# Side-chain swaps in a minibinder for a TraR/DksA regulator

The target is a TraR/DksA family transcriptional regulator from Actinomycetota.

Target sequence: MTDHTTALPDLDLVSVERRLRGQLERTEGQLVELEGALSDMLRAHDSIQEDEDDMRRVVDAVRSDMRQTARALERIERGRYGRCVTCGSAIRPERLEAIPTADHCTACA

Starting binder: DELEELIEILIRLIELFERLERRFERMRGRVSRESARFIEKLMTLINDRIEYYQEALSAQEFDEPVIRYRRRTIRLIRELVRLLKIYVRRAARR

All structures and effects on binding here are computed, reflecting how a structure prediction model judges the interface, and none is measured.

## F38Y/Y52D/R90E

This variant ranks far worse than the starting design, and the model cannot place it reliably. Originally, binder F38 rests against target L34 and A37, Y52 against target Q23, and R90 forms a salt bridge with target D51. Reversing that charge could cause repulsion, but the three swaps cannot be judged separately.

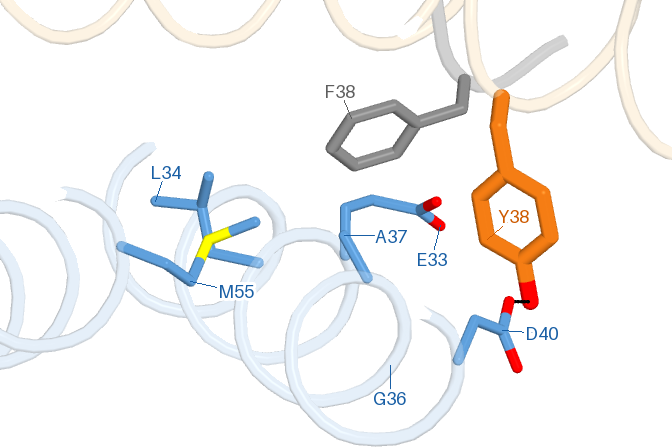
F38Y near target L34 and A37, with the old side chain gray, the new one orange and target residues blue. In every panel, a dashed line is a polar contact in that particular model; the text follows the consensus of the predictions, so the two can differ.

## R82W

R82W comes out behind in the prediction. On helix 3, the binder's arginine pairs with target D54, despite the like charge of target R57 nearby. Tryptophan only grazes D54, and binder L83 loses touch with target V58. The salt bridge seems worth more than relief from repulsion.

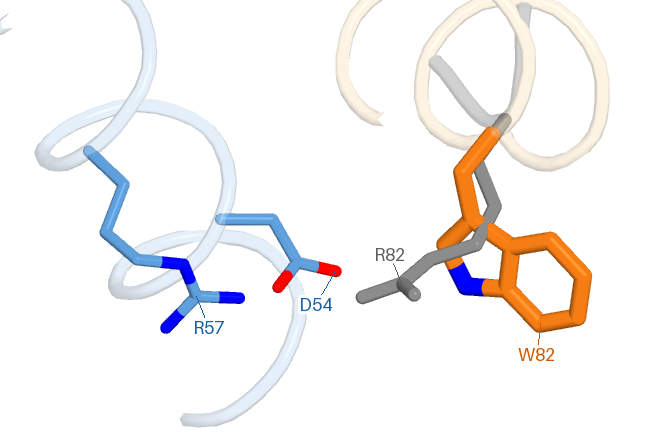
R82W beside target D54 and R57.

## E61D/Y69R/E79H

By the model, this variant is far less likely to bind, and its position is uncertain. The swaps shorten the binder's acidic partner for target R92, put a charge where tyrosine covered target I99, and remove the acid paired with target R57. Any of these could contribute.

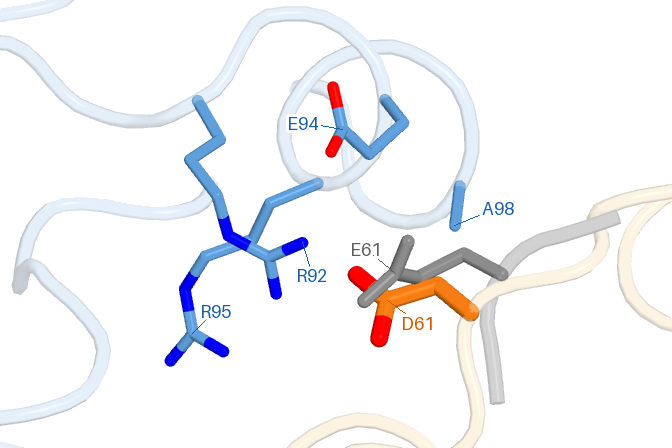
E61D near target R92, E94 and R95.

## D63Q

This swap ranks worse. In the binder's loop, D63 forms salt bridges with target R92 and R95. Neutral glutamine hydrogen-bonds to target T106 instead, while binder V66 loses contact with target I99. The new bond apparently does not repay those losses.

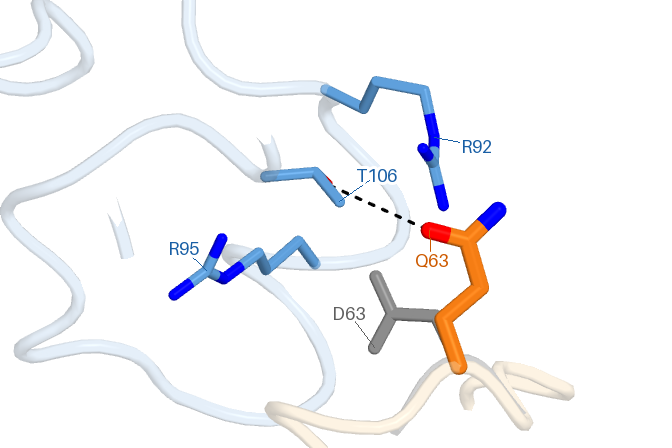
D63Q with target R92, R95 and T106.

## K41H/D63Q/R90N

The prediction puts this combination far behind, with no dependable placement. Beyond the loop's salt bridges, it removes binder R90's pairing with target D51 and alters the side chain lying against target E33. It falls further than D63Q alone, suggesting that one or both added swaps hurt.

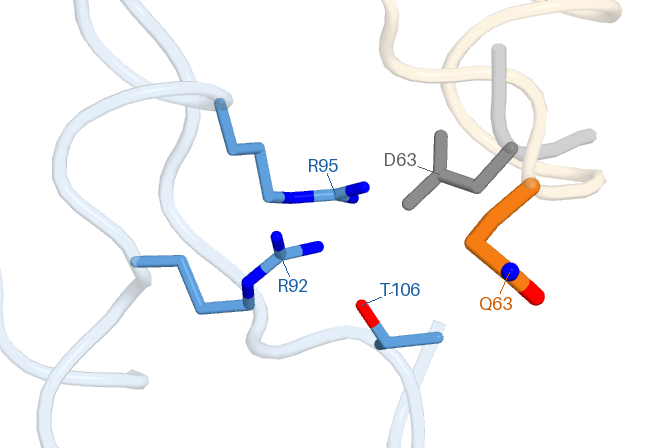
D63Q, from the triple swap, near target R92, R95 and T106.

## A56W

A56W ranks far worse, and the model finds no convincing arrangement. The binder's small alanine on helix 2 only brushes target A98. Tryptophan may simply not fit: a faint contact need not mean there is room to fill.

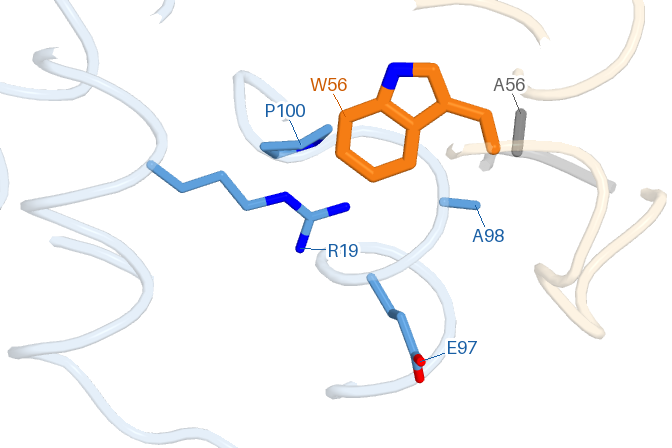
A56W near target E97, A98 and P100.

## F38L

With leucine here, the binder is far less likely to bind, by the model, and cannot be positioned reliably. Binder F38 lies against target L34 and A37. Leucine is also hydrophobic, so the ring's size or flat shape probably matters.

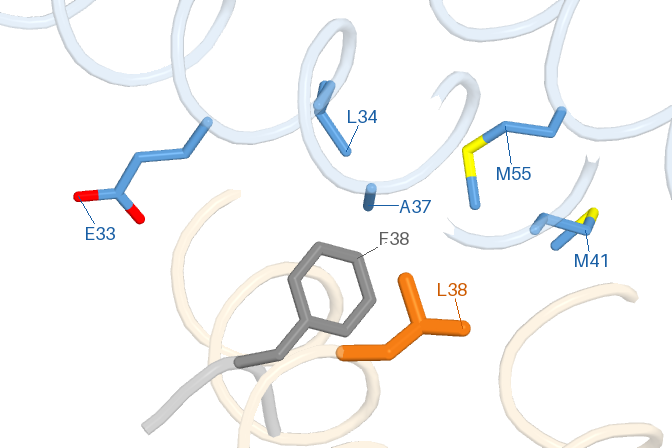
F38L beside target L34, A37 and M55.

## A59P

Proline comes out behind in the prediction. The binder's loop alanine sits against target E97 and A98, whereas proline holds no lasting contact. Binder D48 also loses its salt bridge to target R26, and binder E61 leaves target E94. Proline restricts the backbone, which may explain effects so far away.

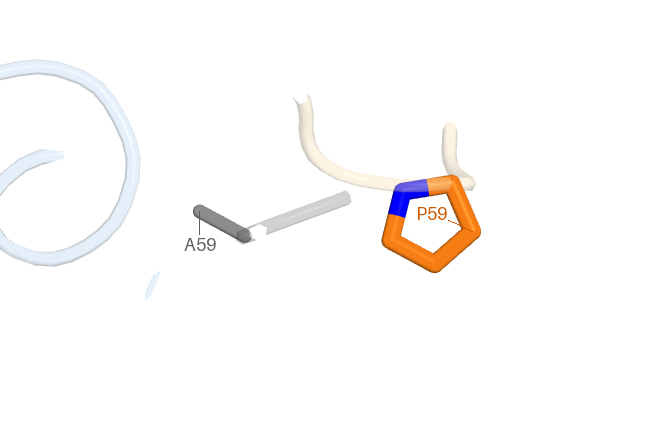
A59P, with the old binder laid onto the new pose and no target residue close enough to draw.

## F38T/S58R/A59R

This variant ranks far worse, with no trustworthy binding arrangement. It removes the binder's ring at 38 and puts long, charged side chains where small ones approached target E97 and A98. Both the missing ring and crowding are plausible causes.

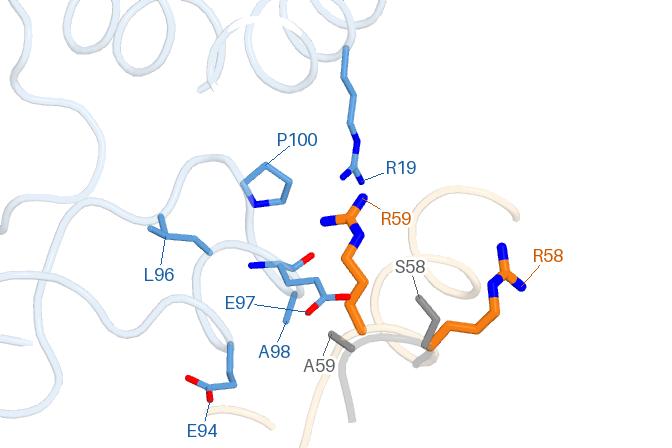
S58R and A59R near target E97 and A98, with the variant laid onto the earlier design's pose.

## L45Q/D48Y/Y69M

These swaps fall far behind in the prediction and leave the placement unresolved. Binder L45 had covered target Q30 and L34, D48 had bonded to target R26 and Q30, and Y69 had touched target I99. Hydrophobic and charged contacts change together, so no single cause stands out.

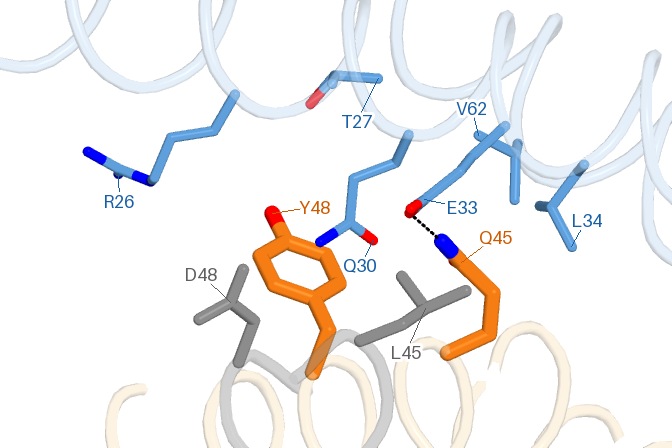
L45Q and D48Y near target R26, Q30 and L34.

## T44Q

T44Q ranks about the same, so the starting design remains the current lead. Either side chain at this helix 2 position only skims target Q30. Binder K41 and L83 lose contact with target E33 and V58, respectively, at no evident cost.

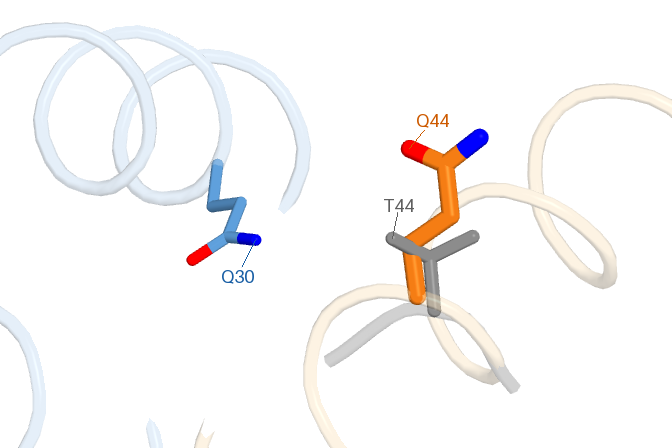
T44Q beside target Q30.

## D63F

D63F comes out ahead in the prediction and becomes the current lead. The binder gives up its salt bridges from this position to target R92 and R95, and lays a ring against R95. Arginine offers a broad surface for aromatic contact, which may explain why phenylalanine helps where glutamine does not.

Elsewhere, binder E34 gains contact with target D40, M41 and A44. Binder E55, A59 and P65 lose their links to target R19, E97 and R95, respectively, so the effect may not be purely local.

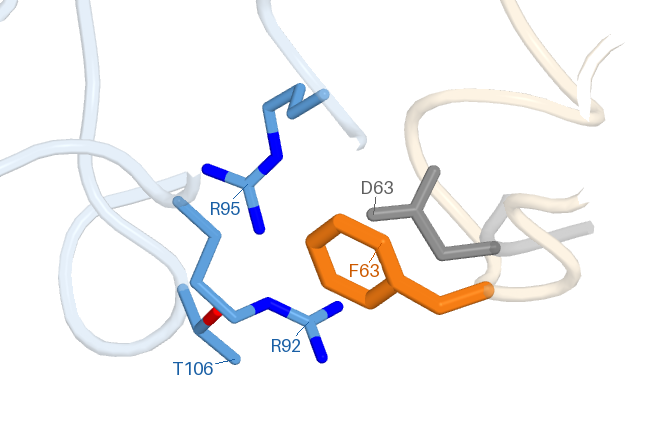
D63F with target R92, R95 and T106.

## D48Q/L76V/E79I

This variant ranks worse than the current lead, and the binder shifts. Its Q48 touches target Q30 without aspartate's hydrogen bond. The shorter V76 meets target V58 instead of V62, while I79 adds target D54 to the existing V58 contact. Binder K41 gains a salt bridge to target D40 as E34 loses its contacts. The lost hydrogen bond may matter, but it is not isolated.

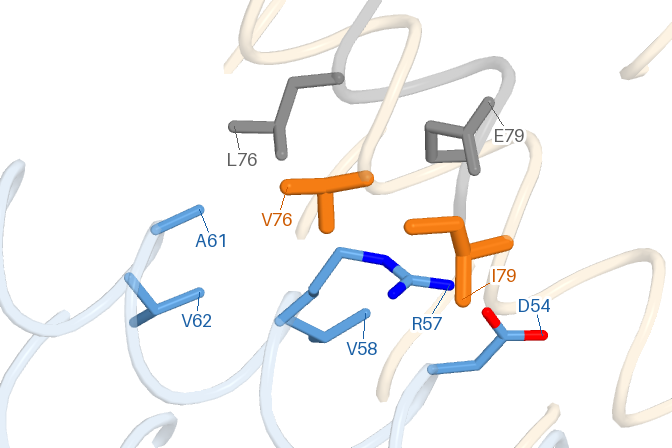
L76V and E79I near target D54, V58 and V62.

## E34K

By the model, E34K is far less likely to bind, and no reliable placement emerges. In the current lead, binder E34 lies against target D40, M41 and A44. Lysine would seem a natural partner for D40, so these contacts do not explain the result.

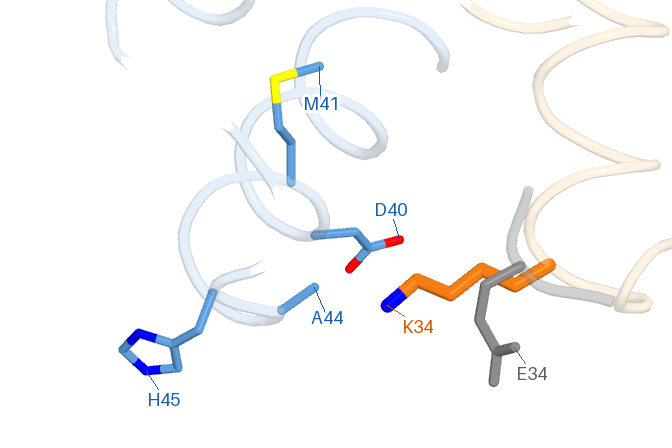
E34K near target D40, M41 and A44.

## K41L

K41L comes out about level and is not kept. Leucine preserves lysine's contacts with target E33 and L34 and adds Q30. As the binder shifts, its L45 regains target L34 and its E55 pairs again with target R19, but its E34 loses contact. The gains and losses appear to cancel.

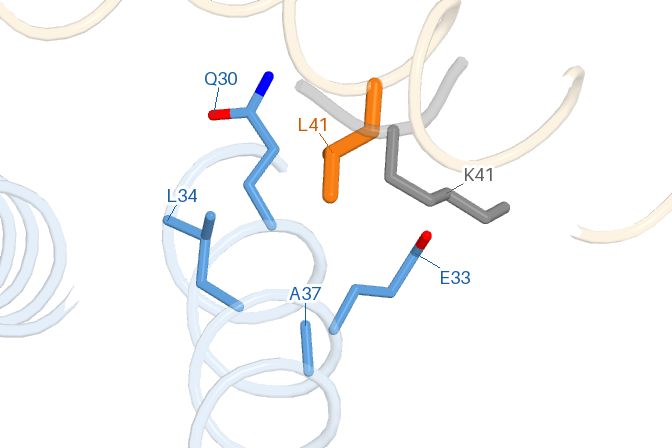
K41L beside target Q30, E33 and L34.

## K41L/E79I/I86R

This combination is more likely to bind, by the model, and becomes the current lead, retaining D63F. Binder L41 stays against target E33 and L34, while I79 lies along target D54 and R57. Where I86 only grazed target D51, R86 forms salt bridges with D51 and D54 and touches E50.

The binder shifts too: its L45 meets target L34, L76 meets V58 and E55 pairs with R19, while its E34 disengages. A positive charge in the target's acidic patch is an appealing explanation, especially as K41L alone changes little. Still, I86R is never tested alone.

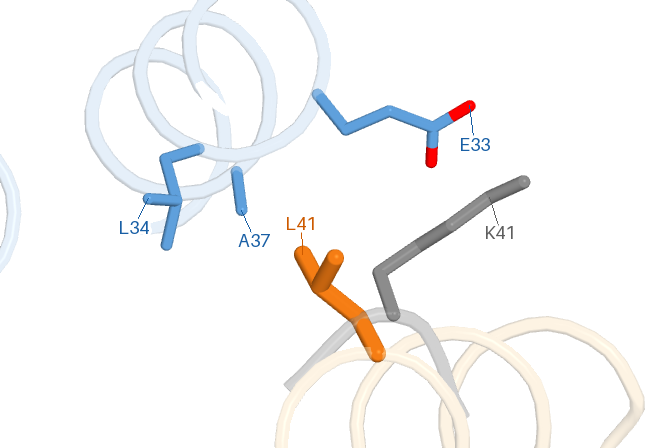
K41L, from the triple swap, with target E33, L34 and A37.

## E55D

E55D ranks about the same and is not carried forward. The binder's shorter acid still pairs with target R19, and binder V66 gains contact with target I99. Either length seems adequate for this salt bridge.

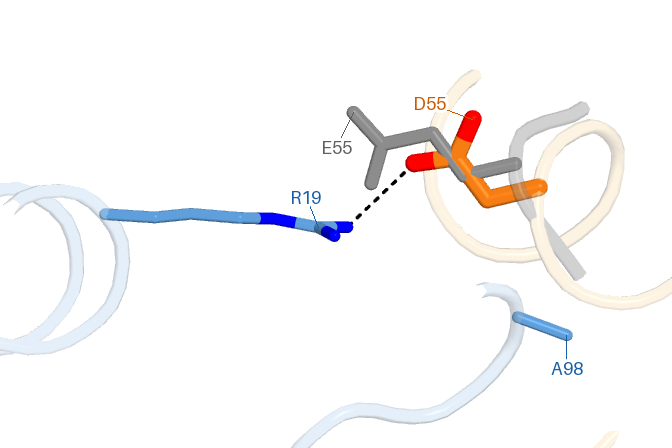
E55D near target R19 and A98.

## What this target wants from a binder

The best design carries K41L/D63F/E79I/I86R. It ranks far better than the start, with a confidently predicted interface.

Final binder: DELEELIEILIRLIELFERLERRFERMRGRVSRESARFIELLMTLINDRIEYYQEALSAQEFFEPVIRYRRRTIRLIRILVRLLKRYVRRAARR

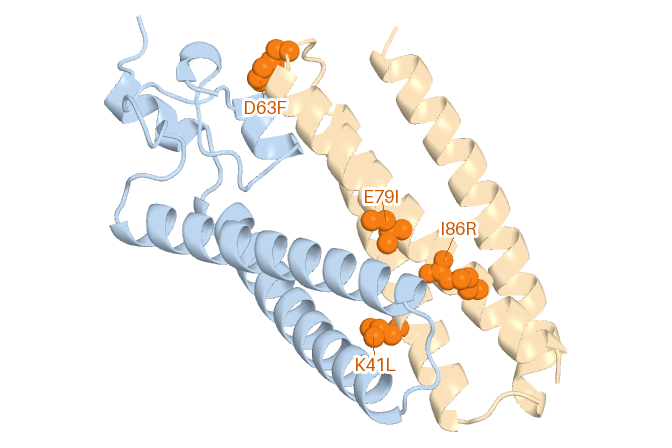
The final complex, with the target pale blue, the binder pale orange and side chains that differ from the start as orange spheres.

On binder helix 2, the predictions favor phenylalanine at 38, against target A37 and M55, with L41 and L45 covering target L34, though lysine also serves at 41. Charged partners accompany them: binder D48 with target R26, R49 with D65, and either acid at 55 with R19.

On helix 3, they favor arginines at 82, 86 and 90 facing target D51 and D54. Beside these, hydrophobic L76, I79, L80 and L83 cover the target's surface from D51 to A61, and binder Y69 covers target I99. Much of this rests on modelled contacts or combined swaps, with R82 tested alone.

In the binder's loop, E61 pairs with target R92 and R95. Phenylalanine is favored at 63, although it is not among the final design's main contacts.

The predictions argue against leucine at binder position 38, tryptophan at 56 or 82, proline at 59, glutamine at 63 and lysine at 34.